# A minibinder against a bacterial GrpB family protein

Target, a bacterial GrpB family protein: MKVRVVEYKREWPGLYLDEAEKIKNILKDELVNIYHIGSTSVENLKAKPIIDIMVVVKGITKVDNHNKEFESLGYEPKGEYGMIGRRYFRKGLENRTHQIHIFESSNSNDIERHLAVRDYLREHPDYAIEYGELKSKLAIMFPSDIEAYCDGKDEFVKELERKALDWYKNK

Starting binder: RKLSAILLSFLQSDEFDEYLDFFQDHPGFAASDPEDQRRFALARRLRRAIRAGNNDASEEEERLLRRLYRRMRRRRQ

Computed backbone of the complex, before any changes:
Amino acid sequence: MKVRVVEYKREWPGLYLDEAEKIKNILKDELVNIYHIGSTSVENLKAKPIIDIMVVVKGITKVDNHNKEFESLGYEPKGEYGMIGRRYFRKGLENRTHQIHIFESSNSNDIERHLAVRDYLREHPDYAIEYGELKSKLAIMFPSDIEAYCDGKDEFVKELERKALDWYKNK
Amino acid sequence: RKLSAILLSFLQSDEFDEYLDFFQDHPGFAASDPEDQRRFALARRLRRAIRAGNNDASEEEERLLRRLYRRMRRRRQ
């Protein structure tokens, strides 16, 4: 699998907003909140150019009634895709452009983890730049070895999550 | 005993590569469900063993990996 890490693109927030409106139109009253998450939500953070979107809904099983509407936008419904109580959707096939992560509002732990990491990186730009440089270095070293890329950033990501959650709880 | 052909193929697939990459880019790599974390860690360990030429797994390890495999391929109705 090819590993691709690029400079932050100023158009990423607009791409999120455009897609978020389409998702709101599908889910309507089921929707509680929608967020830009992941590395593309953090200014000046080098990232894979894939827009990650977190959607919070009232009833997670009711999302399944909208799979055809998501398919009409070009999404592939993946169900839980290894995480209990999530609905995962991806768009763009091999040229992935968007990923949707849907959680029920009662799933405070998964929602909090995503927001804490995003908000921590937004509030600590030097740390965000350090993370981006690590990812870029690993992508150069391991352009076709996703396991080696992931192994190389594993300790940083674990420490990032710990710091973000502690910070988020204490703010 | 040896991993089944289906699970061996799964651990070497592009689908598993995407799953690994996704979990690492997502704060949910340390997901809230400890059982998901355990199954993911096991899958990574077995994949590394396969790359080193060792396809062995215990009955318990194969059962846990099969559960991860089914969850990744399962679609909600």
């Amino acid at each position: 699998m090819k590993v691709r890490v690029v400079e932050y693109k100023r158009e990423w927030p607009g791409l999120y907003l455009d897609e978020a409106e389409k998702i709101k139109n599908i889910l309507k009253d089921e929707l509680v909140n929608i967020y830009h998450i992941g590395s593309t939500s953090v200014e000046n953070l080098k990232a894979k150019p894939i827009i990650d979107i977190m959607v919070v809904v009232k009833g997670i099983t009711k999302v399944d009634n909208h799979n055809k509407e998501f398919e009409s936008l070009g999404y592939e419904p993946k169900g839980e895709y290894g995480m209990i109580g999530r609905r995962y959707f991806r768009k763009g096939l091999e040229n992935r452009t968007h990923q949707i992560h849907i959680f029920e509002s009662s799933n405070s732990n998964d929602i909090e983890r995503h927001l804490a990491v995003r908000d921590y990186l937004r509030e600590h730009p030097d740390y965000a730049i350090e993370y981006g440089e690590l990812k870029s270095k690993l992508a150069i070293m391991f352009p076709s070895d996703i396991e080696a890329y992931c192994d190389g950033k594993d300790e940083f990501v674990k420490e990032l999550e710990r710091k973000a959650l502690d910070w988020y709880k204490n703010k | 005993r040896k991993l089944s052909a289906i699970l061996l193929s799964f651990l070497q697939s592009d689908e598993f590569d995407e799953y690994l990459d996704f979990f690492q880019d997502h704060p949910g790599f340390a997901a809230s469900d400890p059982e998901d974390q355990r199954r993911f860690a096991l899958a990574r360990r077995l994949r590394r063993a396969i790359r080193a030429g060792n396809n062995d797994a215990s009955e318990e390890e194969e059962r846990l990996l099969r559960r991860l495999y089914r969850r990744m391929r399962r679609r909600r109705q």

All structures and binding outcomes here were computed, not measured in experiments.

## Helix 2 and the following loop

The first trial put aspartate in place of the binder's Glu18, probably a neutral change for binding. The shorter side chain kept the salt bridges to the target's Arg90 and Arg96 but no longer lay against its Met1. Keeping the charge was apparently enough, and the starting design remained the baseline.

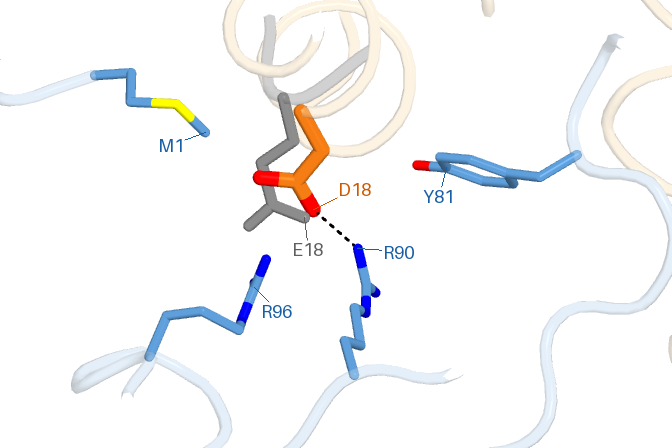
Aspartate in place of Glu18, with the old side chain gray, the new one orange and target residues Met1, Tyr81, Arg90 and Arg96 blue. These views use one predicted model apiece and draw its polar contacts as dashes; the text counts only contacts that most of the models share.

With glycine in place of the binder's Pro27, the prediction was much better binding. Proline, just past helix 2, had rested on the target's Val117, whereas glycine only grazed Met83 and Arg113. The gains lay nearby: binder Phe22 met target Tyr81, binder His26 met target His101, and binder Gln24 hydrogen-bonded to the backbone of target Cys150. Glycine's flexibility may have let the helix end settle, outweighing lost contacts such as binder Glu15 with target Tyr81. This became the baseline.

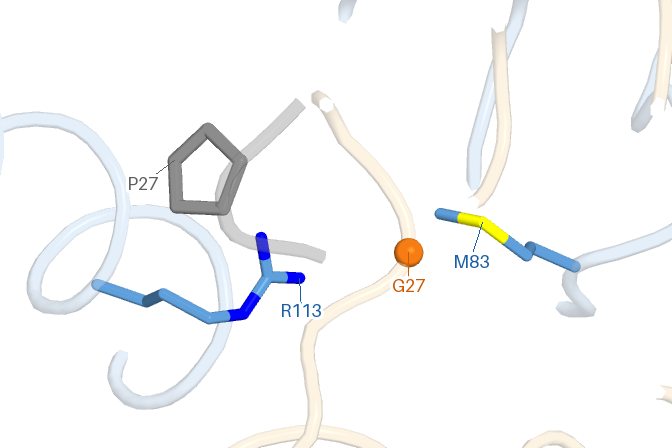
Glycine in place of Pro27, with the old binder laid onto the new pose and target Met83 and Arg113 shown.

Lysine in place of the binder's Leu20 made predicted binding far worse. Leucine had sat against the target's Glu147 and Cys150. The mutant could not be placed reliably, so there were no new contacts to interpret, but this spot may need a nonpolar side chain despite the surrounding acids. Leucine stayed.

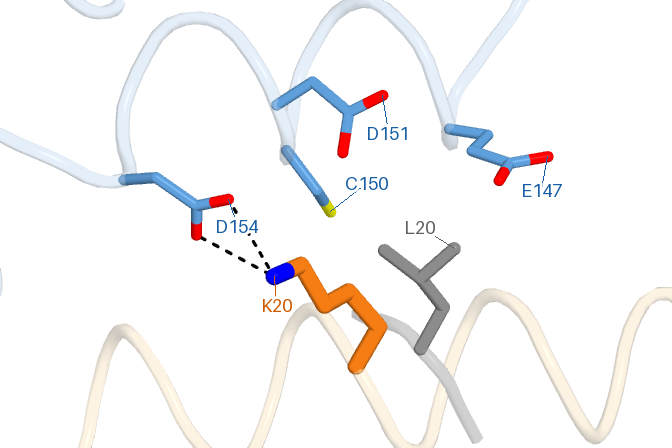
Lysine in place of Leu20, with target Glu147, Cys150, Asp151 and Asp154.

## Facing the target's Glu76 to Gly82 stretch

With glycine in place of Arg75, in its tail, the binder was expected to hold about as tightly as the baseline. Arginine had formed a salt bridge with the target's Glu76 and a hydrogen bond to the Pro77 backbone, but also sat near the like-charged Lys78. Glycine merely brushed target Gly79. Attraction and repulsion may have roughly cancelled, and the mutation was not kept.

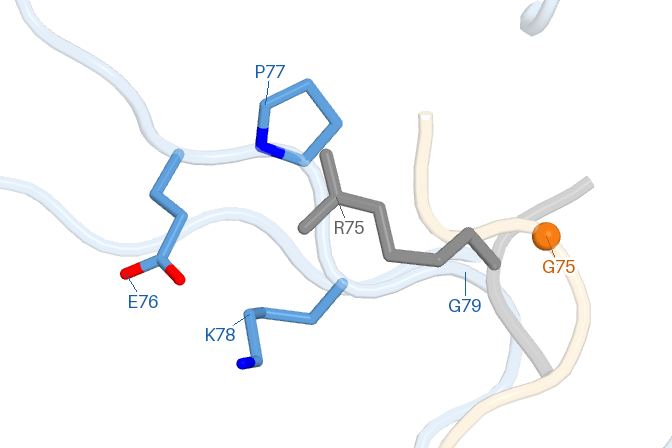
Glycine in place of Arg75, with target Glu76, Pro77, Lys78 and Gly79.

Valine in place of Tyr19, on the binder's helix 2, seemed to hurt predicted binding. Tyrosine had covered the target's Tyr81 and Gly82, while valine reached only Tyr81. The backbone hydrogen bond between binder Arg71 and target Gly82 also went. The large ring probably helped seat this target loop, and it was retained.

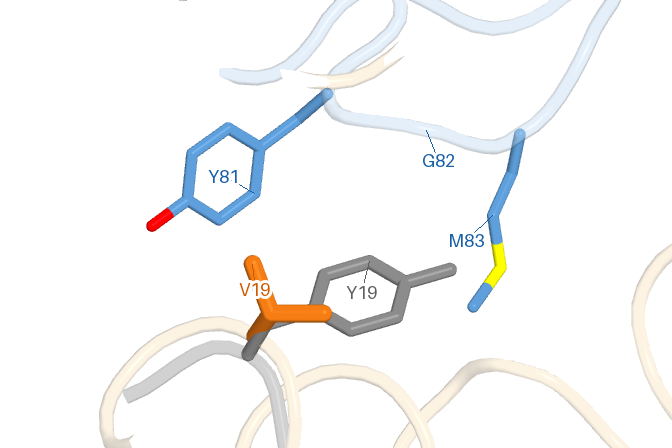
Valine in place of Tyr19, with target Tyr81, Gly82 and Met83.

## Helix 3 and the loops around it

Methionine in place of Arg47, on the binder's helix 3, was probably neutral for computed binding. The salt bridge to the target's Glu147 gave way to packing against the same residue, while binder Arg51 paired with target Asp145. Those contacts may have compensated, and the baseline stood.

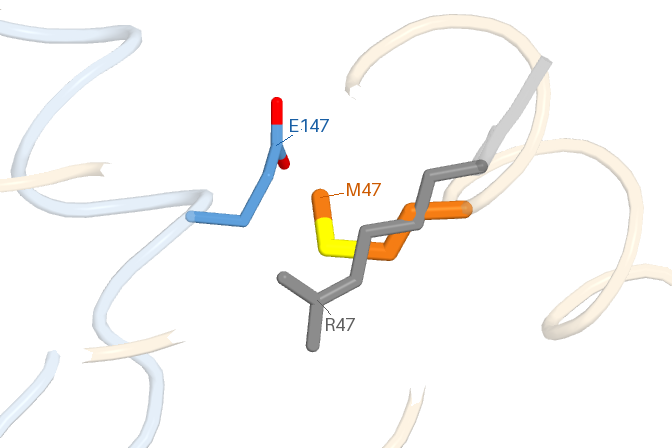
Methionine in place of Arg47, with target Glu147.

For glycine in place of the binder's Ala30, the likely result was no change in predicted binding. This loop residue hydrogen-bonded to the target's Glu161 through its backbone, which glycine did too. Binder Phe23 lost touch with target Met83 at no evident cost. Alanine was kept.

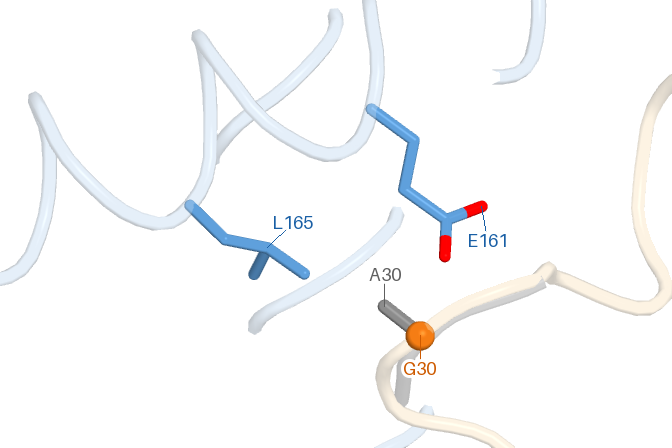
Glycine in place of Ala30, with target Glu161 and Leu165.

Predicted binding worsened with aspartate in place of Arg44, on the binder's helix 3. Arginine had bridged to the target's Asp151 and Asp154, whereas aspartate found no stable partner and was probably repelled by them. Helix 2 lost contacts too, including the salt bridge from binder Asp25 to target Lys48. The mutation was dropped.

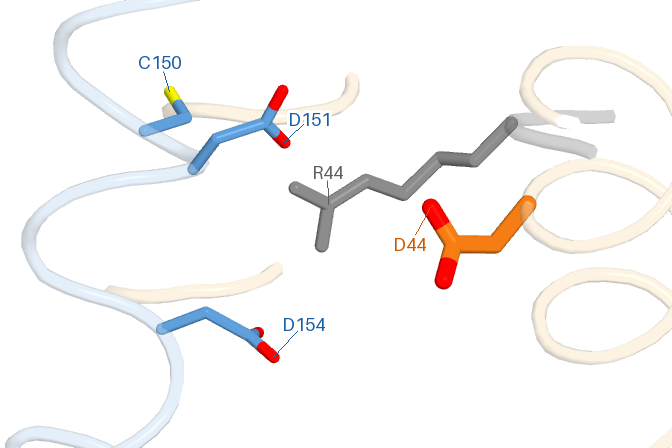
Aspartate in place of Arg44, with target Cys150, Asp151 and Asp154.

## The early turns of helix 2

With leucine in place of Tyr19, the binder was modelled as holding more loosely than the baseline. Leucine hardly reached the target's Tyr81 and missed Gly82, both of which tyrosine had covered. As with valine, hydrophobicity alone apparently could not replace the ring's reach and flat face, so tyrosine stayed.

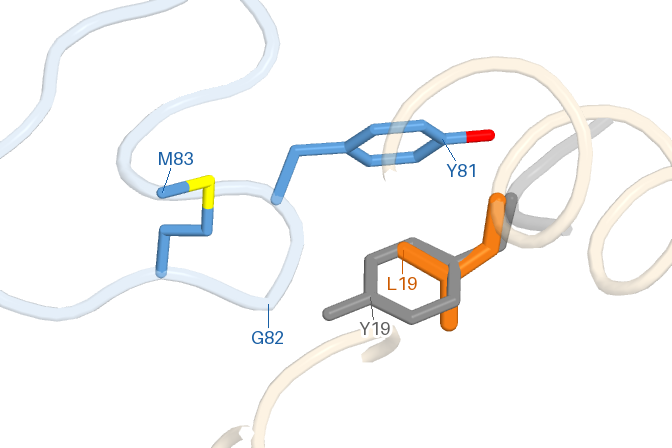
Leucine in place of Tyr19, with target Tyr81, Gly82 and Met83.

Leucine in place of the binder's Asp17 appeared to help predicted binding. It kept aspartate's contacts with the target's Met1 and Ile146 and added Glu147. A nonpolar side chain plausibly suited the first two and removed a negative charge near the third. The pose also shifted: binder Asp21 met target Cys150, and the backbone of binder His26 and Gly27 hydrogen-bonded to target Arg86, though salt bridges to target Arg96 and Lys48 were lost. This became the new baseline.

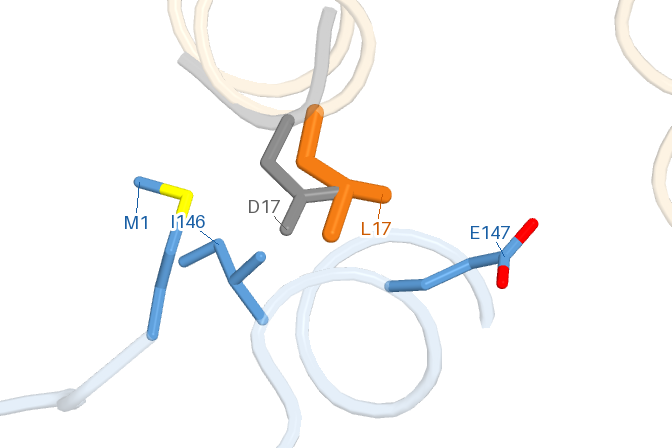
Leucine in place of Asp17, with target Met1, Ile146 and Glu147.

## From the end of helix 2 into helix 3

Leucine in place of the binder's Gly28 was probably another neutral change in predicted binding. Glycine had skimmed the target's Gly82, Met83 and Arg86, and in a shifted pose leucine only skimmed Val157 and Glu161. Binder Phe22 and Phe23 gained target Met83, but the backbone bonds to target Arg86 disappeared. The added bulk seemingly found no pocket, and glycine remained.

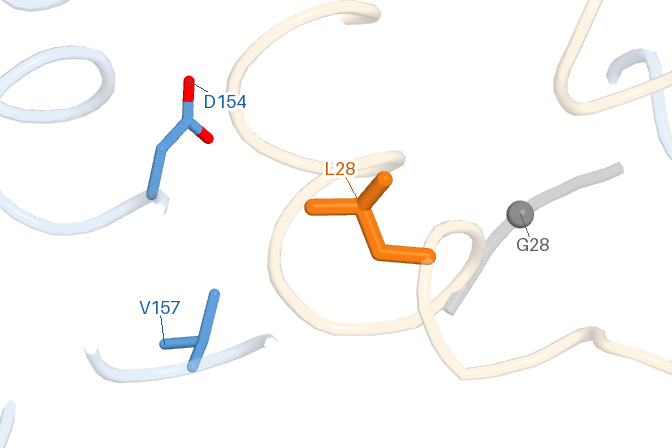
Leucine in place of Gly28, with the old binder laid onto the new pose and target Asp154 and Val157 shown.

Lysine in place of the binder's Arg47 likewise left expected binding about the same. Lysine still lay against the target's Glu147 but lacked arginine's salt bridge, and the pose shifted, again trading bonds to target Arg86 for packing on Met83. Together with the methionine trial, this suggested that the bridge was dispensable. The baseline was unchanged.

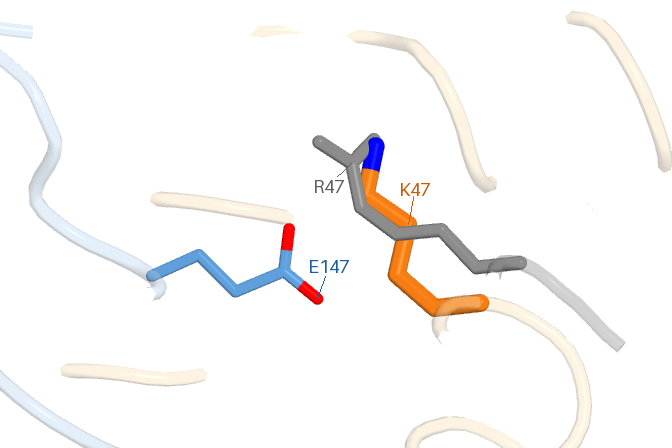
Lysine in place of Arg47, with target Glu147.

## Along the face of helix 2

Predicted binding improved with phenylalanine in place of the binder's His26. Both rings lay against the target's Asp52 and His101. Phenylalanine gave up the hydrogen bond to Asp52, and its backbone bonded to target Arg113 instead of Arg86. As the pose shifted, binder Tyr19 packed against and hydrogen-bonded to target Gly82, and binder Phe23 regained target Met83. The site may value a nonpolar ring over a polar bond, although the shift could also have contributed. The mutation was carried forward.

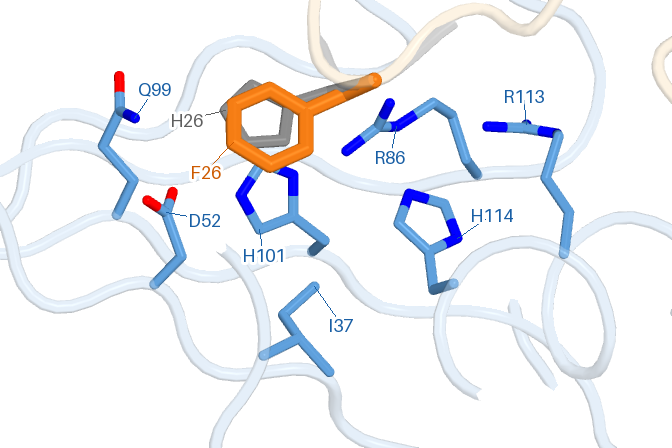
Phenylalanine in place of His26, with target Ile37, Asp52, Arg86, Gln99, His101, Arg113 and His114.

With serine in place of Gln24, the binder was predicted to hold far more loosely than the baseline. Glutamine had hydrogen-bonded to the target's Asp154 and Cys150 backbone while lying against Cys150 and Lys153. Serine kept only the packing on Cys150, presumably being too short to make those bonds. Glutamine stayed.

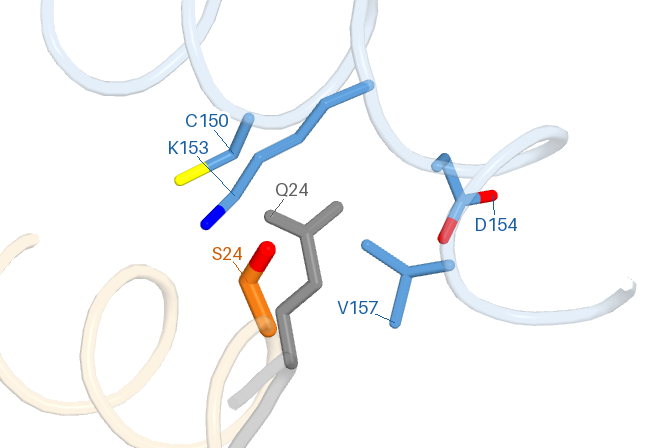
Serine in place of Gln24, with target Cys150, Lys153, Asp154 and Val157.

Threonine in place of the binder's Tyr19 looked very damaging to predicted binding. It scarcely touched the target's Tyr81 and lost both the packing and the hydrogen bond at Gly82. Like valine and leucine, it probably lacked the reach to span this loop, and it was not kept.

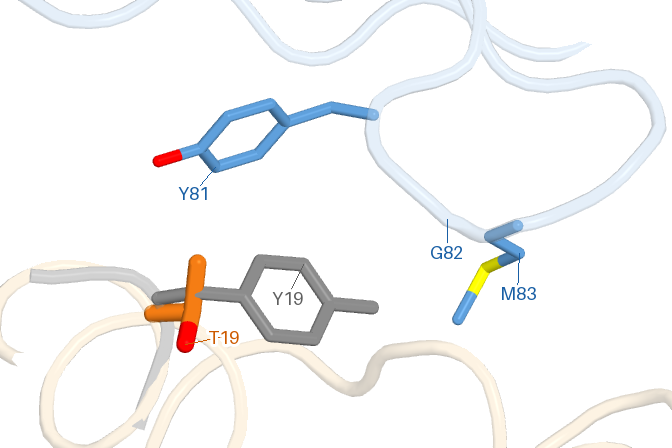
Threonine in place of Tyr19, with target Tyr81, Gly82 and Met83.

## What the target wants

The best design carried leucine in place of Asp17, phenylalanine in place of His26 and glycine in place of Pro27. Its interface was modelled with confidence, and its predicted binding was far better than the starting design's.

Final binder: RKLSAILLSFLQSDEFLEYLDFFQDFGGFAASDPEDQRRFALARRLRRAIRAGNNDASEEEERLLRRLYRRMRRRRQ

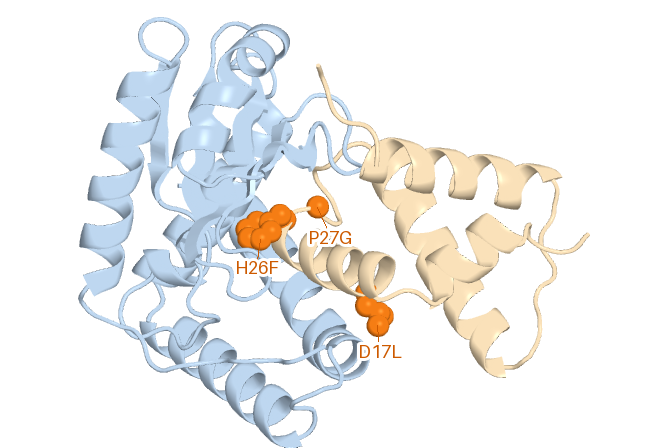
The final complex, with the target pale blue, the binder pale orange and the side chains that differ from the start as orange spheres.

The predictions favored an interface carried by the binder's helix 2. They preferred nonpolar Leu17 against target Ile146 and Glu147, Leu20 against target Cys150, aromatic Tyr19 across target Tyr81 and Gly82, and Phe26 against target Asp52 and His101. Binder Gln24 supplied a long polar side chain for target Cys150 and Asp154, flexible Gly27 followed the helix, and positive Arg44 faced target Asp151 and Asp154. Binder positions 18, 28, 30, 47 and 75 tolerated the substitutions tried.

The predictions argued against smaller, nonaromatic residues at binder position 19, lysine at 20, a short side chain at 24, proline at 27, and negative charge at 17 or 44.